Nanobody edits against a DUF3048 domain-containing protein

Target, a DUF3048 domain-containing protein from Eubacteriales: MRKTQNSQTQKKAEKVNLSYSAEYKSYYEYDADKKLYFRFRNGKPHIERQTEEQLTTKNIIIQKVKNYDIKGDQYGRQEVNTVGSGEGYYITNGKCIEITWSKSSRTERTKYLDSEGKEIVLNPGQTWIQIFPVSGKIEIE

Starting nanobody, numbered sequentially along the chain: DVQLVESGGGLVQPGGSLRLSCAASESISGINRLAWYRQGPGEQRELVAVIFRTGKTNYADSVKGRFTISRDNAKNMVYLLMSNLRPEDTAVYYCNRGLLAPWGQGTQVTVSS

Predicted starting complex, target first:
């Protein structure tokens, strides 16, 4: 199993709140027994339509972007709003680290860098990438 | 906690250049990441440039090609060389280690004719 980061300060991340407006709130809660984050939207479990089960993820990347359109689909706007460089968080196993994201052009993949400038190594499992405006509120507990 | 003190701001005409300095109270040789941020009137603070201990750098798209971040570990200094300045570069500039570290007072850069 790969490590995410050995030399970087990690903060507790058992509750992750992302709110841009009254209409767009995402919340993740870590379950230590299952080692998964359970996703909530606007105060309710976020249920996958096809399976009718609550969405879960192993890892979360929060990518903070400037000029994010609050009316846009957070999942569908990554490429348009993500050229350049900015800040974010990598959240896994109940902990988070600060990261720098970098995307040199629309056709290049986004790189997520740790505090040493090295690409992070994701823990095995699903990773949910949350594109989030710098003007929004992020609370990590 | 290391204290970081920004200086070198001022009034400059469009197209001009300015070098900002960030003096650290302690050695920065062990600090993996140092960055410049800015906050314009009525705007949120944004990342401008980052430099890692390895010398690797990244820039916000709006300043790429015009700004250069550097660090001098021997002098405990971080610099931001700004060239071809534009009115939209007007902001208070801050030097910091990351989002979770305390912020200094910053240094004002005003680009106006």
């Amino acid at each position: 199993m790969r490590k995410t980061q050995n030399s970087q300060t990690q903060k507790k991340a058992e509750k992750v709140n992302l709110s841009y407006s009254a209409e767009y709130k995402s919340y993740y809660e870590y379950d230590a027994d299952k080692k998964l984050y359970f996703r909530f939207r606007n105060g309710k479990p976020h249920i996958e339509r096809q399976t009718e089960e609550q969405l879960t993820t192993k890892n979360i990347i929060i990518q903070k972007v400037k000029n994010y359109d609050i009316k846009g689909d957070q999942y569908g706007r990554q490429e348009v709003n993500t050229v350049g460089s900015g800040e974010g968080y990598y959240i896994t196993n109940g902990k988070c680290i600060e990261i720098t994201w970098s995307k040199s052009s629309r056709t290049e993949r986004t790189k997520y860098l740790d505090s040493e400038g090295k690409e992070i190594v994701l823990n095995p499992g699903q990773t949910w990438i949350q594109i989030f405006p710098v003007s929004g509120k992020i609370e990590i507990e | 906690d290391v204290q970081l003190v920004e200086s070198g701001g001022g009034l400059v005409q469009p197209g001009g250049s300015l070098r900002l300095s960030c003096a650290a109270s302690e050695s920065i040789s062990g600090i993996n990441r140092l960055a410049w941020y800015r906050q314009g009137p009525g705007e949120q603070r944004e990342l401008v440039a980052v430099i890692f201990r390895t010398g690797k750098t990244n820039y916000a798209d709006s300043v790429k090609g015009r700004f250069t971040i550097s660090r001098d570990n021997a002098k405990n200094m971080v610099y931001l060389l700004m060239s071809n300045l534009r009115p939209e570069d007007t902001a208070v500039y801050y030097c910091n280690r990351g989002l979770l570290a305390p912020w200094g007072q910053g240094t004002q850069v005003t680009v106006s004719s």

All structures and binding outcomes here are computer predictions, not laboratory measurements.

1. Q: L99T replaces Leu99 in CDR3 of the starting binder, which has no reliable pose and so no known contacts. Is predicted binding tighter, looser or the same? A: Looser. The threonine variant also lacks a reliable pose, so contacts cannot explain the loss. The starting design remains the current lead.

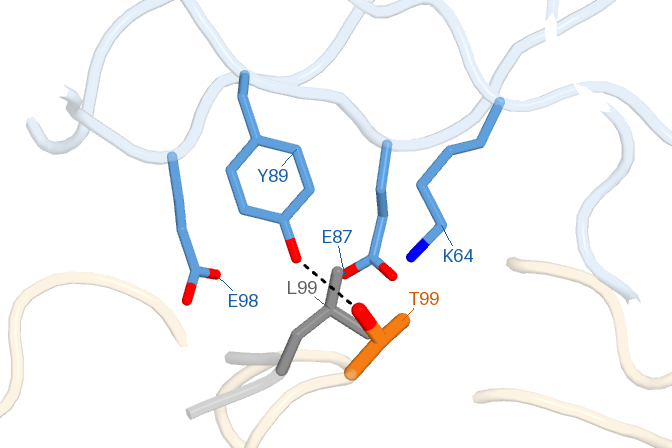
L99T, with the old side chain gray, the new one orange, and target Lys64, Glu87, Tyr89 and Glu98 blue. The close-ups each come from a single predicted structure, whose polar contacts are dashed; some don't hold up in repeat predictions, and the text doesn't count them.

2. Q: F52Y adds a hydroxyl to binder Phe52 in CDR2, whose partners are uncertain. What is the net effect? A: A net loss in predicted binding. The tyrosine cannot be placed with confidence either, leaving the cause open.

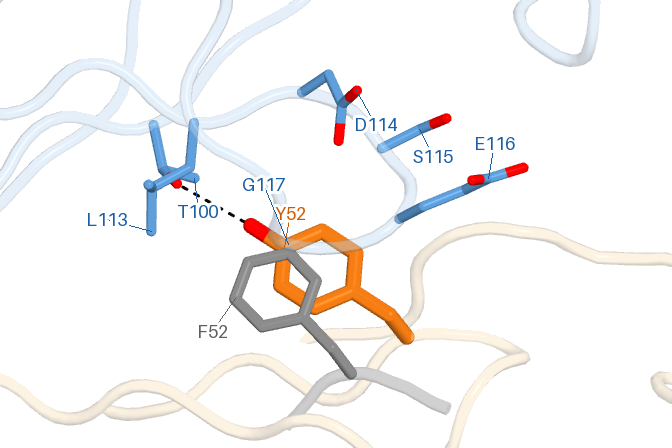
F52Y, with target Leu113, Ser115, Glu116 and Gly117.

3. Q: R33Y trades the charge of binder Arg33, a CDR1 residue without established contacts, for an aromatic ring. How does predicted binding shift, if at all? A: Downward. No dependable interface emerges to show why.

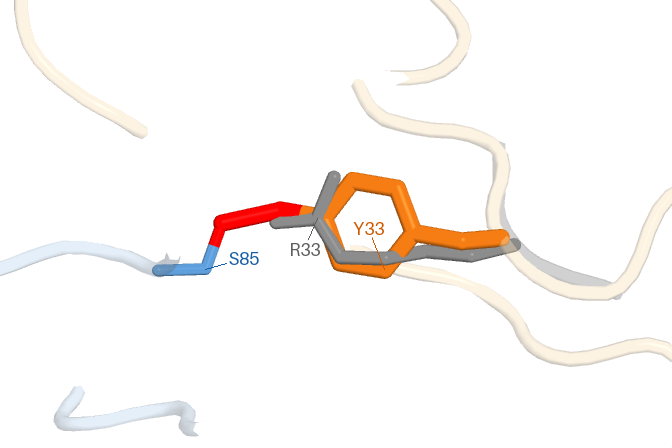
R33Y, with target Ser85 and the old binder laid onto the new pose.

4. Q: V50L lengthens binder Val50 in CDR2, whose contacts are also unresolved. Would you keep it or drop it? A: Drop it; predicted binding suffers. The pose is too uncertain to blame the added bulk.

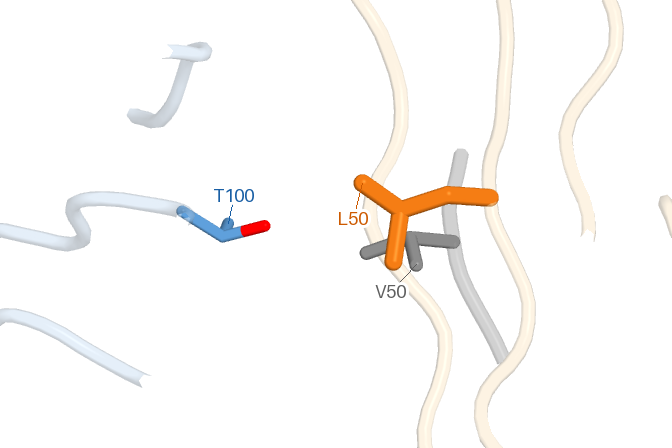
V50L, with target Thr100.

5. Q: K56M removes the charge of binder Lys56 in CDR2, which has no assigned partner. Tighter, looser or the same? A: Looser, the prediction says. Methionine has a similar length, but what it touches is unclear.

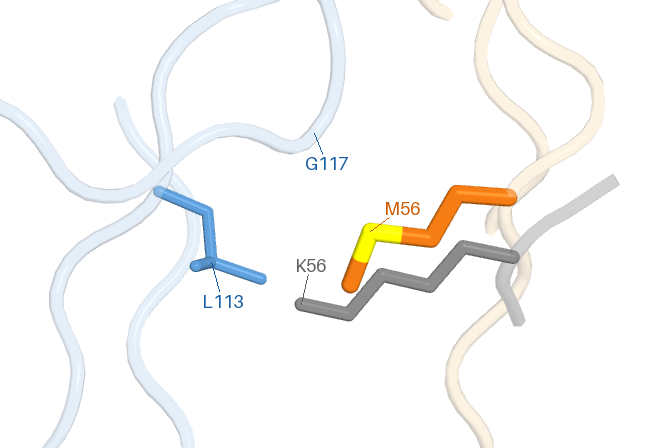
K56M, with target Leu113 and Gly117.

6. Q: V50T gives the binder's unplaced Val50 a polar replacement of similar shape. What is the net effect? A: A net loss in computed binding, again without a settled pose. Both leucine and threonine fall short, which suggests a preference for valine's compact, nonpolar side chain.

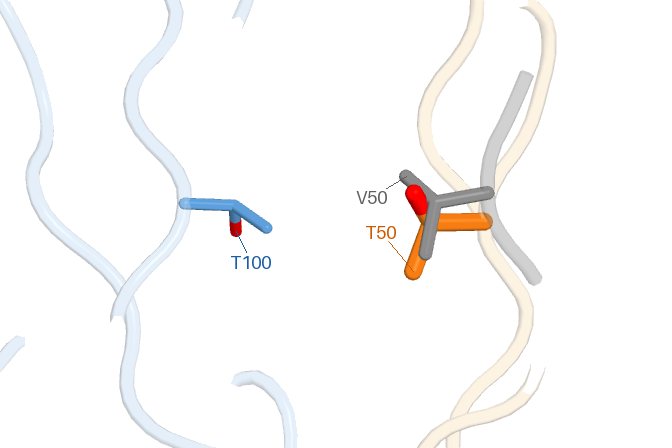
V50T, with target Thr100.

7. Q: G98E puts an acidic side chain on binder Gly98 in CDR3, where no contacts are established. How does modelled binding shift? A: It shifts downward. The loop may need glycine's flexibility, though there is no trustworthy pose to check this against.

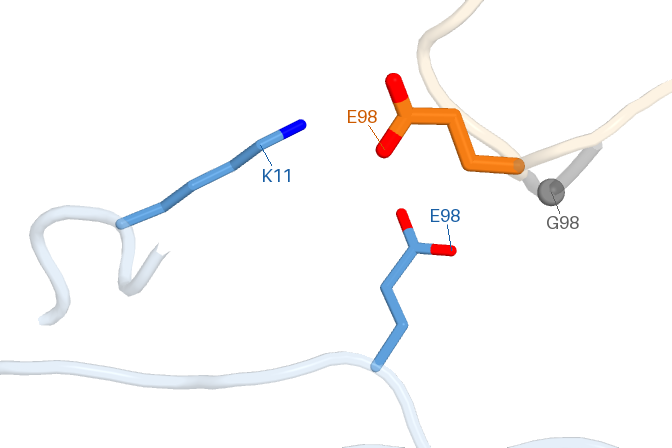
G98E, with target Lys11 and Glu98.

8. Q: R33T shortens binder Arg33, its partners still undefined, to threonine. Keep it or drop it? A: Drop it; binding is expected to weaken. The variant offers no reliable contacts to interpret.

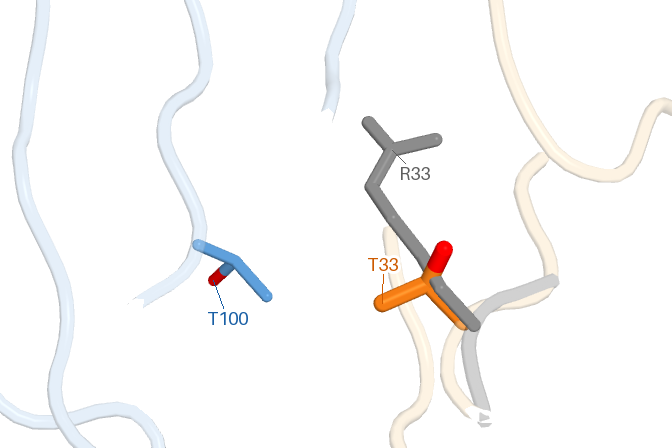
R33T, with target Thr100 and the old binder overlaid on the new pose.

9. Q: R33N replaces the same arginine with a neutral amide. What is the verdict? A: Looser predicted binding, with the pose still in doubt. Tyrosine, threonine and asparagine all lose, so arginine's charge or flexible reach may matter.

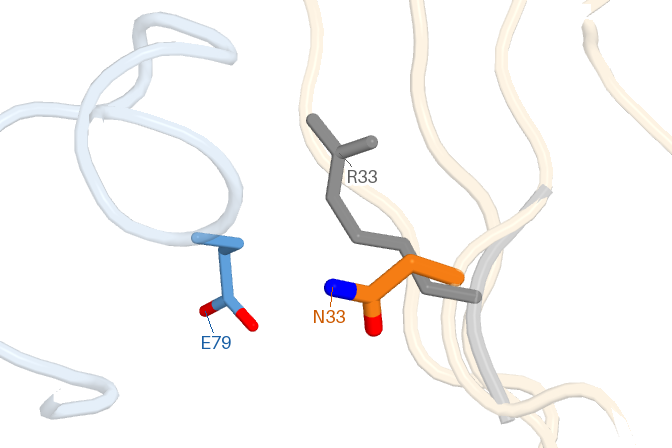
R33N, with target Glu79 and the old binder overlaid on the new pose.

10. Q: N58Q extends binder Asn58 in CDR2, a residue with no clear partner, by one carbon. What is the net effect? A: A net loss in predicted binding. The longer amide has no dependable placement, so the result is unexplained.

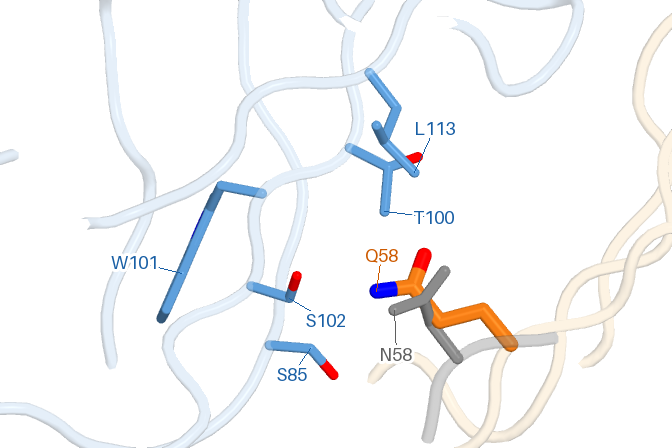
N58Q, with target Ser85, Thr100, Trp101, Ser102 and Leu113.

11. Q: L99Y makes binder Leu99 aromatic, with its contacts still unknown. Does predicted binding shift? A: Yes, downward, and the pose stays unresolved. Since threonine also loses, leucine's shape or nonpolar character may suit this position. The current lead is still the starting design.

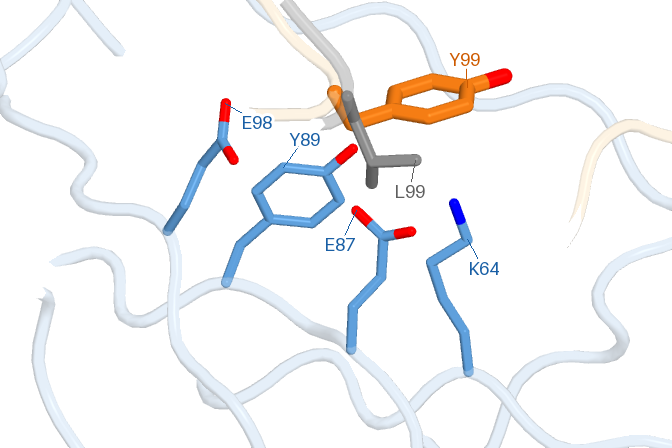
L99Y, with target Lys64, Glu87, Tyr89 and Glu98.

12. Q: L100W puts tryptophan in place of binder Leu100 in CDR3, which has no defined contacts. Would you keep it or drop it? A: Keep it; predicted binding improves greatly. The binder now adopts a confident pose, in which Trp100 rests against target Lys11, Tyr89, Cys96, Ile97 and Glu98, and its backbone hydrogen-bonds to Glu98. The broad indole ring probably covers this patch, made mostly of strand residues, more fully than leucine can. The L100W variant becomes the current lead.

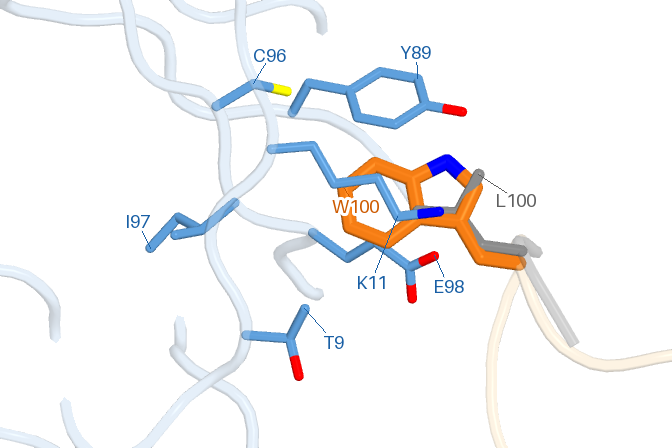
L100W, with target Lys11, Tyr89, Cys96, Ile97 and Glu98.

13. Q: Y59H alters the current lead's Tyr59 in CDR2, whose backbone hydrogen-bonds to the backbone of target Ser85 and makes a further bond to that serine. Tighter, looser or the same? A: Looser, as modelled. His59 keeps the bond between backbones but loses the other. The lost bond comes from the binder's main chain, so tyrosine may help indirectly by positioning this segment. The edit is dropped.

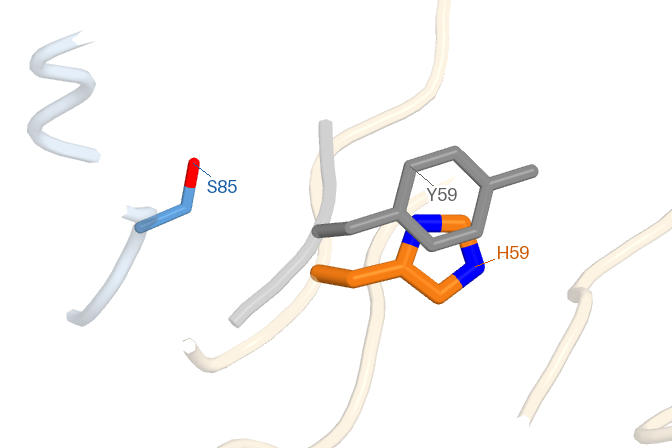
Y59H, with target Ser85.

14. Q: F52I removes the ring of binder Phe52, which in the current lead lies against target Leu113, Ser115, Glu116 and Gly117. What is the net effect? A: A large net loss in predicted binding. The binder can no longer be placed reliably. A flat ring probably fits this strand and loop better than branched isoleucine, and the loss with tyrosine in round 2 hints that a ring without a hydroxyl is preferred. Phe52 stays.

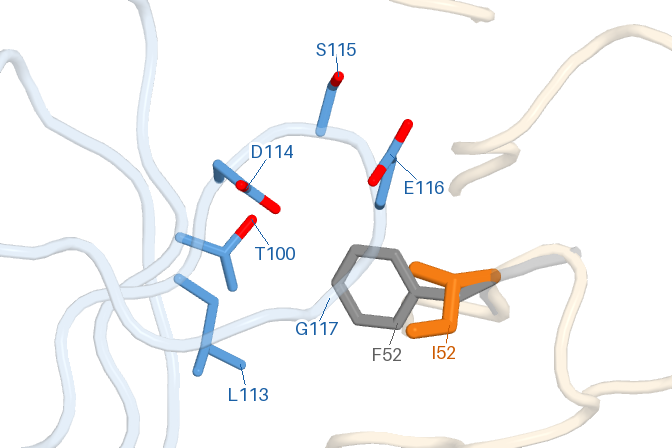
F52I laid onto the earlier design's pose, with target Leu113, Ser115, Glu116 and Gly117.

15. Q: N58L replaces binder Asn58, which in the current lead hydrogen-bonds to target Ser102. How does predicted binding shift, if at all? A: Upward. Leu58 gives up the hydrogen bond and sits against Ser102 instead. An amide must shed water to enter an interface, and its bond may not repay that cost. This inference also fits the loss with polar glutamine in round 10. The edit joins the current lead.

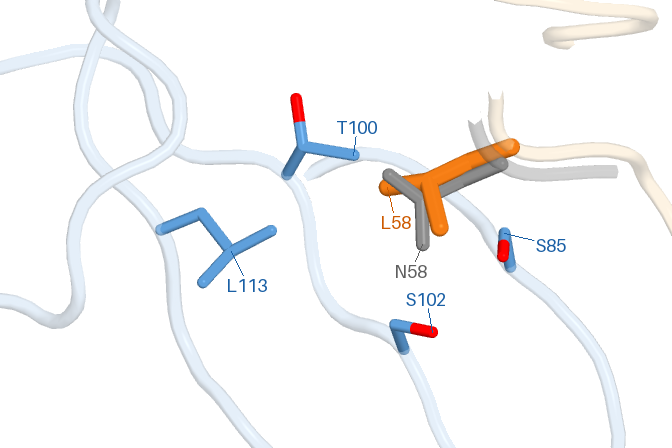
N58L, with target Ser85, Thr100, Ser102 and Leu113.

The best design is N58L+L100W, which has a confidently modelled interface and is predicted to bind far better than the start.

Final sequence: DVQLVESGGGLVQPGGSLRLSCAASESISGINRLAWYRQGPGEQRELVAVIFRTGKTLYADSVKGRFTISRDNAKNMVYLLMSNLRPEDTAVYYCNRGLWAPWGQGTQVTVSS

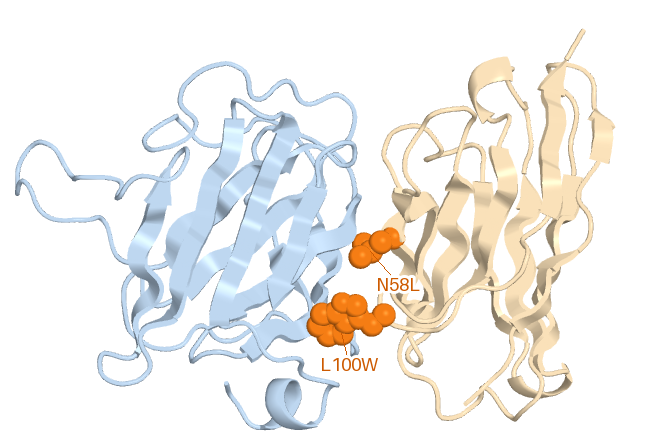
The final complex, with the target pale blue, the binder pale orange and the N58L+L100W side chains as orange spheres.

The predictions favor, above all, a large aromatic side chain at binder position 100, against the target patch around Tyr89 and Cys96 to Glu98, and phenylalanine at 52, against target Leu113 and the following loop. They also favor leucine over an amide at 58, beside target Ser102, and tyrosine over histidine at 59, where the backbone pairs with target Ser85.

The final model suggests roles for other retained residues. Binder Arg33 forms a salt bridge with target Glu87 and a hydrogen bond to Thr100, binder Lys56 bonds to the backbone of target Gly117, and binder Leu99 nestles against target Glu87, Tyr89 and Glu98. This argues for long, basic side chains at 33 and 56 and leucine at 99, although their replacements are tested only without a reliable pose.

The framework makes contacts too: binder Tyr37 and Leu47 meet target Glu87, and binder Glu46 forms a salt bridge with target Lys66. Binder Arg38 brings a like charge close to that lysine, but no round tests these positions.

The predictions advise against losing the ring at binder position 52 or adding a hydroxyl to it, neutralizing 33 or 56, enlarging Val50 or making it polar, putting glutamate at 98, and using threonine or tyrosine at 99.